Engineer: A lone tryptophan sits on a strand beside the helices that form much of this site on 3-hydroxyacyl-CoA dehydrogenase. The binder is a nanobody, numbered sequentially along its chain.

The target sequence is: MSVSTTQRLGARPKPKRRLPVRGSGGNSIDVRLVARSIAQAVVEVLAGTRPIQQLAVSLSDDCYFSLQHRAALTREHAAKSRASQRIHLSPMVRSVRVCSISDTICEASVVVAEEHRCRALAIRLELMDDVWQVTALEIG

The starting design is: QLQLVESGGGLVQAGGSLRLSCTASGSADVMGWFRQGPGKEREFVAVILVSAGSTYYVDSVKGRFTISRDNAKNTLYLQMNSLKSEDTAVYYCAALTLAEGIYIYWGKGTRVTVSS

In silico complex, binder last:
């Protein structure tokens, strides 16, 4: 077993990247960009317009399987409503609030507006092995 | 690994217009423009969510700036109209990718100077 070498074998070699994580200062803009992107991608997965596999590396396993389950339930409901099968979402992010917990941990609350409802997402981002990942994802 | 090259900066009089371009070496999930004015922190200007086409702007540029993208050429644009002295900054192209993990890539920036 080559646990200490797995970061170079079979794994995707990645250049070191850091989200600038600060309090409410200028670098929160970069965290806001990530939060908007994740929120949009998650809503697209729920709507069936984005394959969930595009988030396989960005989400922790728990988040991925939870989203997969919820997307399956959403598709089952849409199939019962034949007249509006897969509604292509025109989601608009209405607000993003970010809180820096540390240089390596950030939390965001995102409100996404759809035609007749708003959906709240809570997102936790952690820097793990020099790669940022979503480690908690709650969808309202 | 994603490379971003900005162009189109320059000196322009207040009230004038300028168009910035950013060519990307590959695809991204989000592309956008940020700027850093003298003595200020880098701030969000505009982003486009590539798959949805949705755009978002900071309030101070709404109605004056338009972000757009040529999907075939991986080229991002920022049309800046009715320029004001407070728009003077170095403008940075940014791109975010999700499929290989969360990565943000930055260009080297292009300078915009708005004179009275």
């Amino acid at each position: 077993m080559s646990v200490s070498t797995t970061q170079r074998l079979g794994a995707r070699p990645k250049p070191k990247r850091r989200l600038p994580v600060r309090g409410s200062g200028g670098n929160s803009i970069d965290v806001r960009l990530v939060a908007r992107s994740i929120a949009q991608a998650v809503v697209e997965v729920l709507a069936g317009t984005r394959p969930i596999q595009q988030l396989a590396v960005s989400l922790s396993d728990d988040c991925y399987f939870s989203l997969q389950h919820r997307a399956a339930l959403t598709r089952e409901h849409a199939a019962k409503s034949r007249a509006s099968q897969r509604i292509h979402l025109s989601p608009m992010v209405r607000s993003v609030r970010v809180c820096s917990i540390s240089d390596t941990i950030c939390e965001a609350s995102v409100v996404v507006a759809e035609e007749h409802r708003c959906r709240a997402l809570a997102i936790r981002l952690e820097l793990m092995d020099d790669v940022w990942q979503v480690t908690a994802l709650e969808i309202g | 690994q994603l490379q971003l090259v900005e162009s189109g900066g320059g000196l322009v009089q207040a009230g004038g217009s300028l168009r910035l371009s950013c060519t990307a070496s590959g695809s991204a999930d989000v592309m956008g423009w940020f700027r850093q004015g003298p003595g200020k922190e880098r701030e969000f200007v505009a982003v486009i969510l590539v798959s949805a086409g949705s755009t978002y702007y900071v309030d101070s540029v709404k109605g004056r700036f338009t972000i757009s993208r040529d999907n075939a050429k991986n080229t991002l644009y920022l049309q800046m109209n009715s320029l004001k002295s407070e728009d003077t900054a170095v403008y940075y192209c940014a791109a975010l990718t999700l499929a290989e993990g969360i990565y943000i890539y930055w260009g080297k920036g292009t300078r915009v100077t708005v004179s009275s």

Analyst: Every structure and outcome here comes from a prediction, and none rests on measured binding. Each variant is built on the working design, the best so far, and compared with it.

Engineer: Binder Y56 rests against target R36 and hydrogen-bonds to the backbone of target V93. What is your verdict on Y to F at position 56: a help, a hindrance, or neither?

Analyst: A help, by prediction, so F56 enters the working design. The hydrogen bond goes with the hydroxyl, and the ring lies against target R36 and V93. Nonpolar contact with the valine may suit this ring better than the bond does.

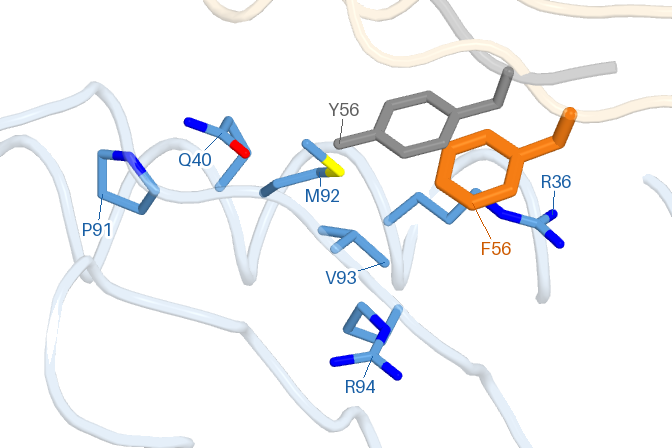
Y to F at position 56, with the old side chain gray, the new one orange and target residues, including R36 and V93, blue. Here and below, any dashes link polar atoms that lie close in one sampled model; the text goes by what most predictions agree on, which may be fewer bonds.

Engineer: In that design, binder Y103 touches target R17, and binder I104 touches target D30 and L33. Is Y to R at position 103 with I to Q at position 104 worth pursuing?

Analyst: Yes, it is predicted to bind better, and both swaps carry forward. R103 has no lasting contact, while Q104 meets target I29, D30 and L33 and hydrogen-bonds to the D30 backbone. The binder shifts, and its W106 bonds to the backbone of target S28. An amide plausibly suits this loop's available backbone, but neither swap can take the credit alone.

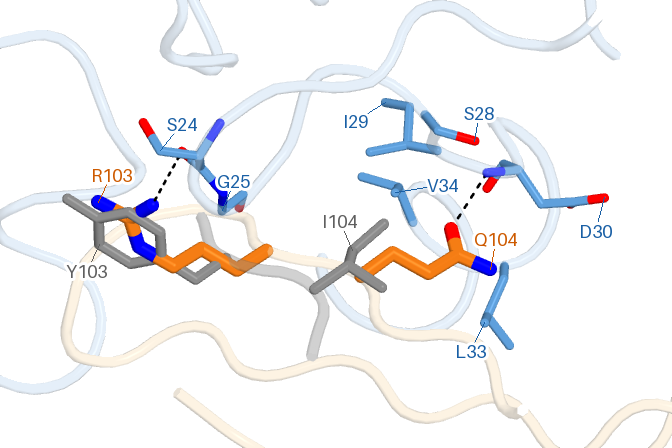
Y to R at position 103 and I to Q at position 104, with target S28, I29, D30 and L33.

Engineer: Binder S51 hydrogen-bonds to target E44. How does S to I at position 51 look for binding?

Analyst: Very poor; predicted binding deteriorates sharply, so S51 stays. Isoleucine only grazes target R50 and Q54, the binder moves, and its L98 loses target S37. The likely cost is removing the hydroxyl that donates to the glutamate.

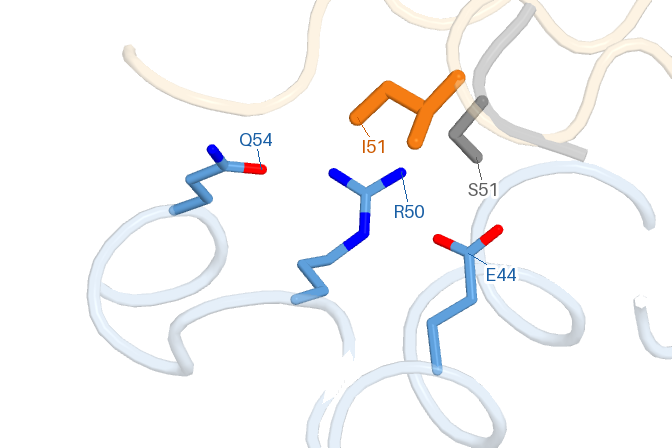
S to I at position 51, with target E44, R50 and Q54.

Engineer: Binder I102 nestles against target V34, S58, Q133 and that tryptophan, W132. Tell me plainly whether I to V at position 102 helps or harms.

Analyst: It harms predicted binding, and I102 stays. Valine keeps target V34 and W132 and forms a backbone-to-backbone hydrogen bond with W132, but gives up S58 and Q133. As the binder resettles, its L98 loses target S37 and its W106 loses the bond to target S28. Valine is probably too short to fill the space.

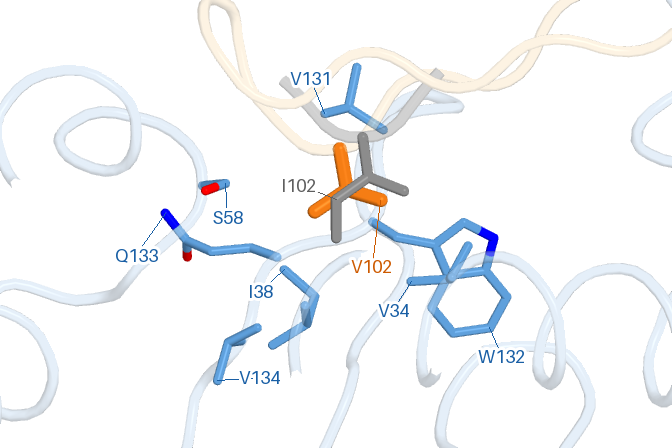
I to V at position 102, with target V34, S58, W132 and Q133.

Engineer: In the working design, binder F56 leans on target V93. Is F to Q at position 56 a help, a hindrance, or neither?

Analyst: Neither, really, in the prediction, so F56 remains. Glutamine hydrogen-bonds to target R36, while binder W106 loses its bond to target S28. This position seems able to trade nonpolar contact for a polar one.

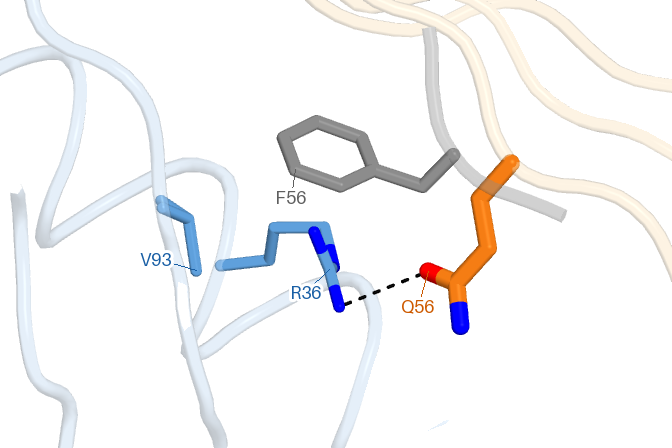
F to Q at position 56, with target R36 and V93.

Engineer: Binder L98 contacts target S37, I38 and L55, with a backbone hydrogen bond to target S58, and binder F56 still touches target V93. Is F to L at position 56 with L to V at position 98 worth pursuing?

Analyst: No, it is expected to bind worse, and neither swap is kept. L56 lies against target R36. V98 retains target I38 and the S58 bond but misses S37 and L55. The binder shifts, gaining a contact with target R36 and shedding others with L33, D30 and Q133. Shorter reach at 98 may matter, though the pair leaves the cause open.

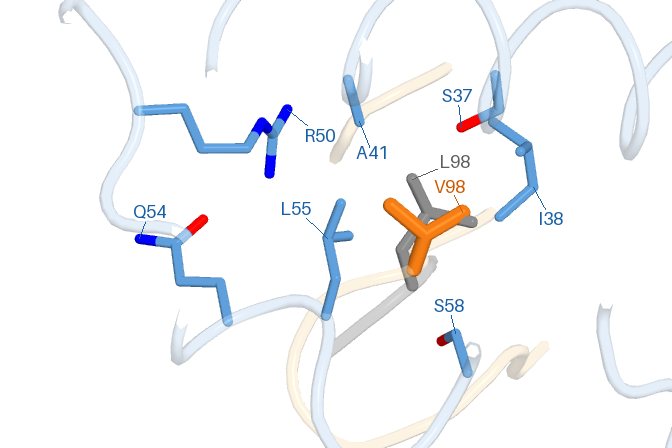
L to V at position 98, with target S37, I38, L55 and S58.

Engineer: Binder I102 sits among target V34, S58, W132 and Q133. How does I to W at position 102 look?

Analyst: Poor; modelled binding is far worse, so the swap is dropped. The new ring keeps target V34, S58 and W132 and exchanges Q133 for I38. The binder gains contacts at target S28 and I29, but its V30 leaves target L33 and S37, and its F34 leaves target D30. The bulk probably levers the binder out of position.

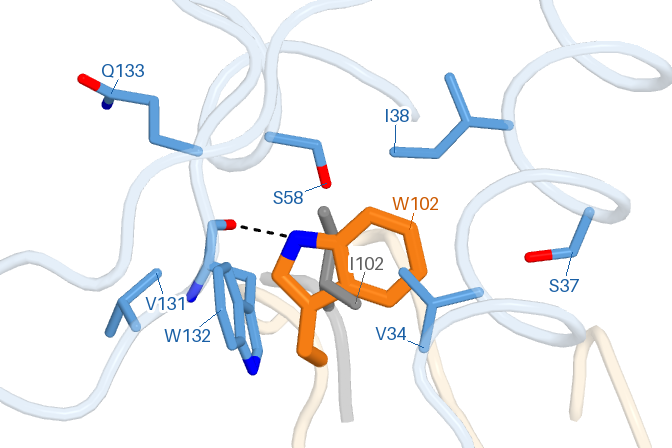
I to W at position 102, with target V34, I38, S58 and W132.

Engineer: Binder L96 presses on target V34. Tell me plainly whether L to N at position 96 helps or harms.

Analyst: It harms predicted binding greatly, and L96 stays. The binder cannot be placed reliably, so there are no new contacts to interpret. A polar amide is presumably a poor partner for that nonpolar patch of helix.

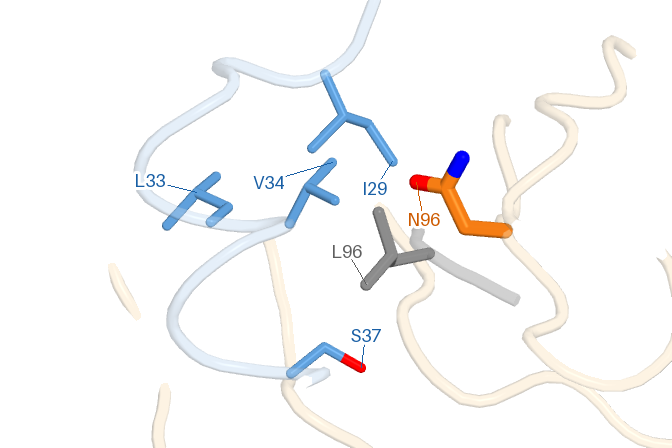
L to N at position 96, with target L33, V34 and S37.

Engineer: Binder D29 forms a salt bridge with target R50, and binder L98 meets target S37, I38, L55 and S58. What is your verdict on D to N at position 29 with L to I at position 98?

Analyst: A large predicted hindrance, so both are set aside. Neutral N29 merely brushes target S37 and R50, while I98 keeps leucine's partners. The binder shifts, picking up contacts at target G26, S28 and R36 and losing others at D30, S37 and Q40. The missing salt bridge is the likelier cause, but this variant does not isolate it.

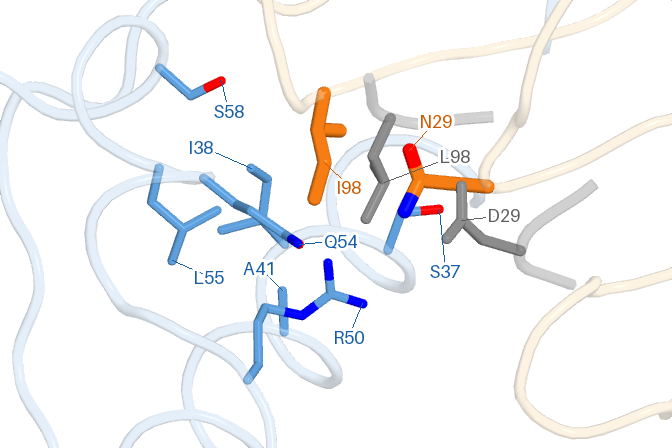
D to N at position 29 and L to I at position 98, with target S37, I38, R50 and L55.

Engineer: Binder S51 has its hydrogen bond to target E44. Is S to Y at position 51 worth pursuing?

Analyst: No, it is predicted to bind far worse, and serine remains. Tyrosine lies against target E44, T49 and R50 and bonds to the T49 backbone instead of E44. Like isoleucine, it forfeits the glutamate bond, which suggests that a hydroxyl needs serine's short reach here.

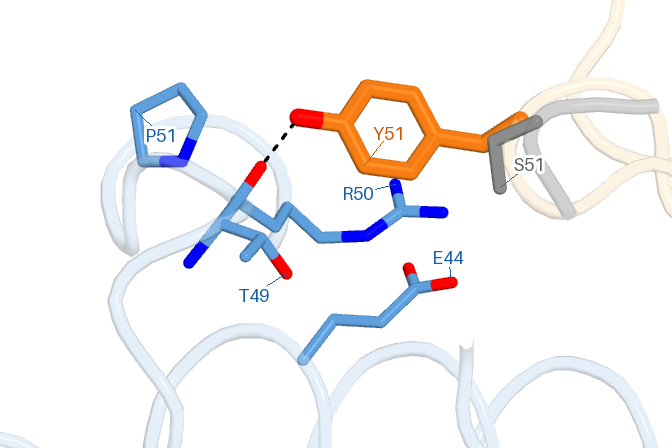
S to Y at position 51, with target E44, T49 and R50.

Engineer: Binder I102 contacts target V34, S58, W132 and Q133, while binder Q104 engages target I29, D30 and L33. How does I to F at position 102 with Q to Y at position 104 look?

Analyst: Very poor; computed binding falls steeply, and neither swap is kept. No dependable arrangement emerges, so contacts cannot explain it. The rings may crowd the interface, but either one or both could be responsible.

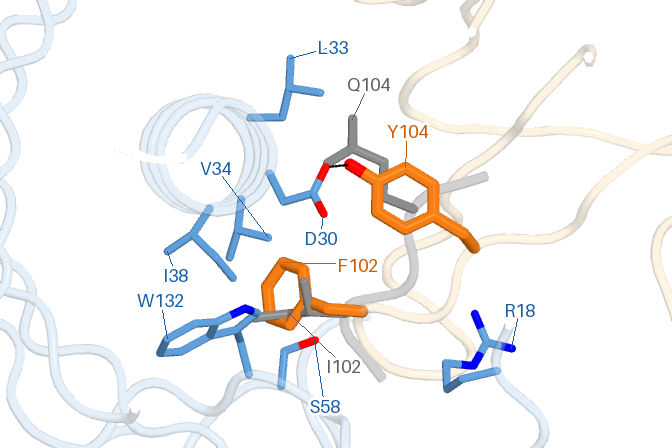
I to F at position 102 and Q to Y at position 104, with target D30, L33, V34 and W132.

Engineer: Binder L98 fits against target S37, I38 and L55. Plainly, does L to W at position 98 help or harm?

Analyst: It harms, severely, in the prediction, so L98 stays. Tryptophan keeps those partners and the backbone bond to target S58, and adds target A41. The binder shifts and gains hydrogen bonds to target Q40 and W132, yet its D29, S51 and V30 lose their links to target R50, E44 and L33, respectively. Making room for the ring apparently costs more than the added contacts return.

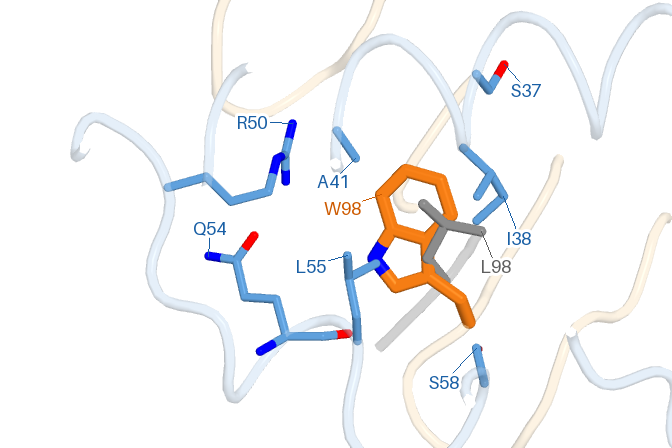
L to W at position 98, with target S37, I38, A41 and L55.

Engineer: Take that same leucine, against target S37, I38 and L55. Is L to T at position 98 a help, a hindrance, or neither?

Analyst: A major hindrance to predicted binding, so leucine is retained. The binder's placement is too uncertain to read contacts from. Threonine is probably too short and polar to cover target I38 and L55.

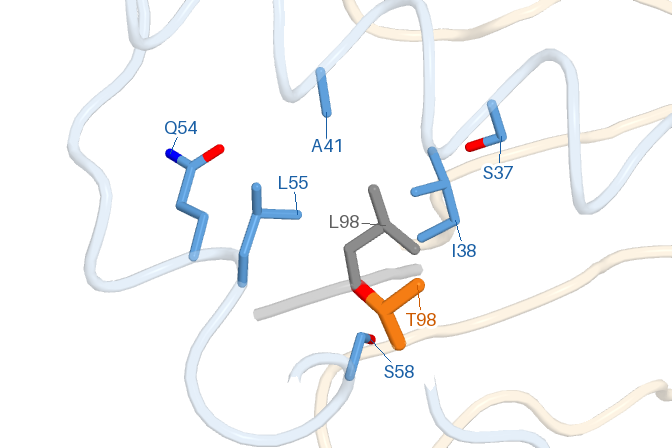
L to T at position 98, with target S37, I38 and L55.

Engineer: Binder Q104 touches target I29, D30 and L33 and bonds to the D30 backbone. Is Q to W at position 104 worth pursuing?

Analyst: No, it is expected to bind much worse, and Q104 stays. Tryptophan holds only target L33. The binder moves, gaining links to target I29 and S90, while its V30 loses target L33 and S37 and its F34 loses target D30. A rigid ring likely cannot follow the loop as the flexible amide does.

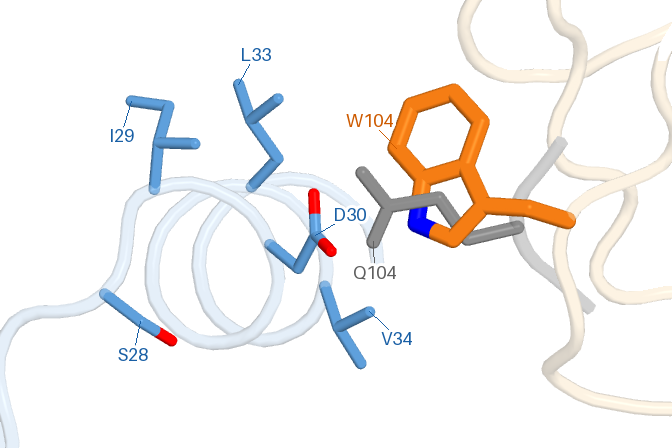
Q to W at position 104, with target I29, D30 and L33.

Engineer: Binder V30 sits against target L33 and S37. How does V to A at position 30 look?

Analyst: Promising: predicted binding improves, and A30 joins the working design. Alanine touches only target L33, and the binder resettles with its L49 against target R36. A smaller side chain may let the surrounding surface seat better on the helix.

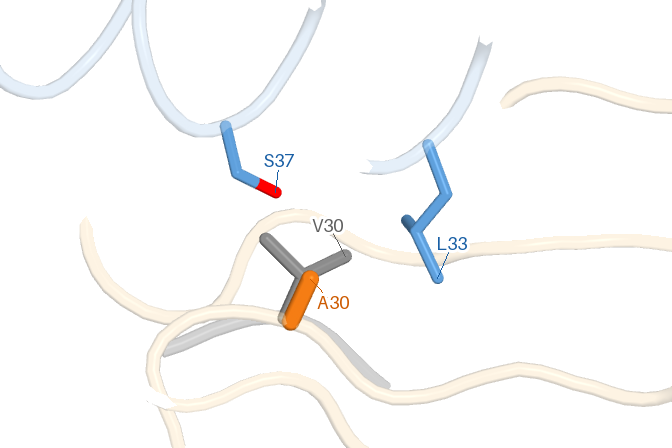
V to A at position 30, with target L33 and S37.

Engineer: Binder Y105 makes no consistent contact with the target. Tell me plainly whether Y to R at position 105 helps or harms.

Analyst: Neither, really; predicted binding is about the same, and Y105 remains. Arginine finds no regular partner either, which probably explains the indifference.

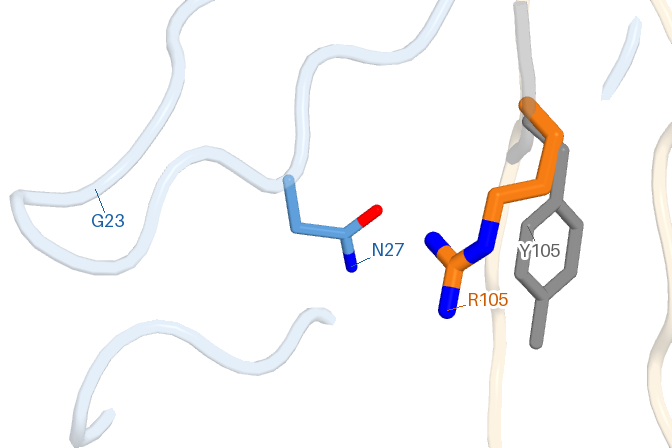
Y to R at position 105, with target G23 and N27.

Engineer: Which design comes out best overall?

Analyst: The one carrying A30, F56, R103 and Q104. It is predicted to bind far better than the start, and its interface is modelled with confidence.

Its sequence is: QLQLVESGGGLVQAGGSLRLSCTASGSADAMGWFRQGPGKEREFVAVILVSAGSTFYVDSVKGRFTISRDNAKNTLYLQMNSLKSEDTAVYYCAALTLAEGIRQYWGKGTRVTVSS

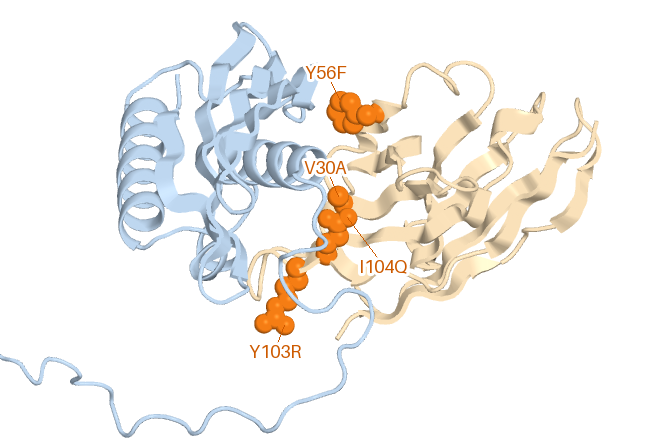
The whole final complex, with the target pale blue, the binder pale orange and side chains that differ from the start as orange spheres.

Engineer: So what does this target want from a binder?

Analyst: The predictions favor a core of medium-sized aliphatic side chains: binder L96 on target L33 and V34, binder L98 on target S37, I38 and L55, and binder I102 beside target V34 and W132. Around that core they favor well-placed polar groups: binder S51 for target E44, and probably binder D29 for target R50 and binder Q104 for the target's D30 backbone. Binder position 30 does better with alanine than valine, 56 accepts phenylalanine or glutamine, and 105 takes tyrosine or arginine alike.

They argue against large rings at binder positions 51, 98, 102 and 104, small polar residues at 96 and 98, and shortening 102. Extra contact at one spot appears to be a poor bargain when it breaks the links to target E44 and R50.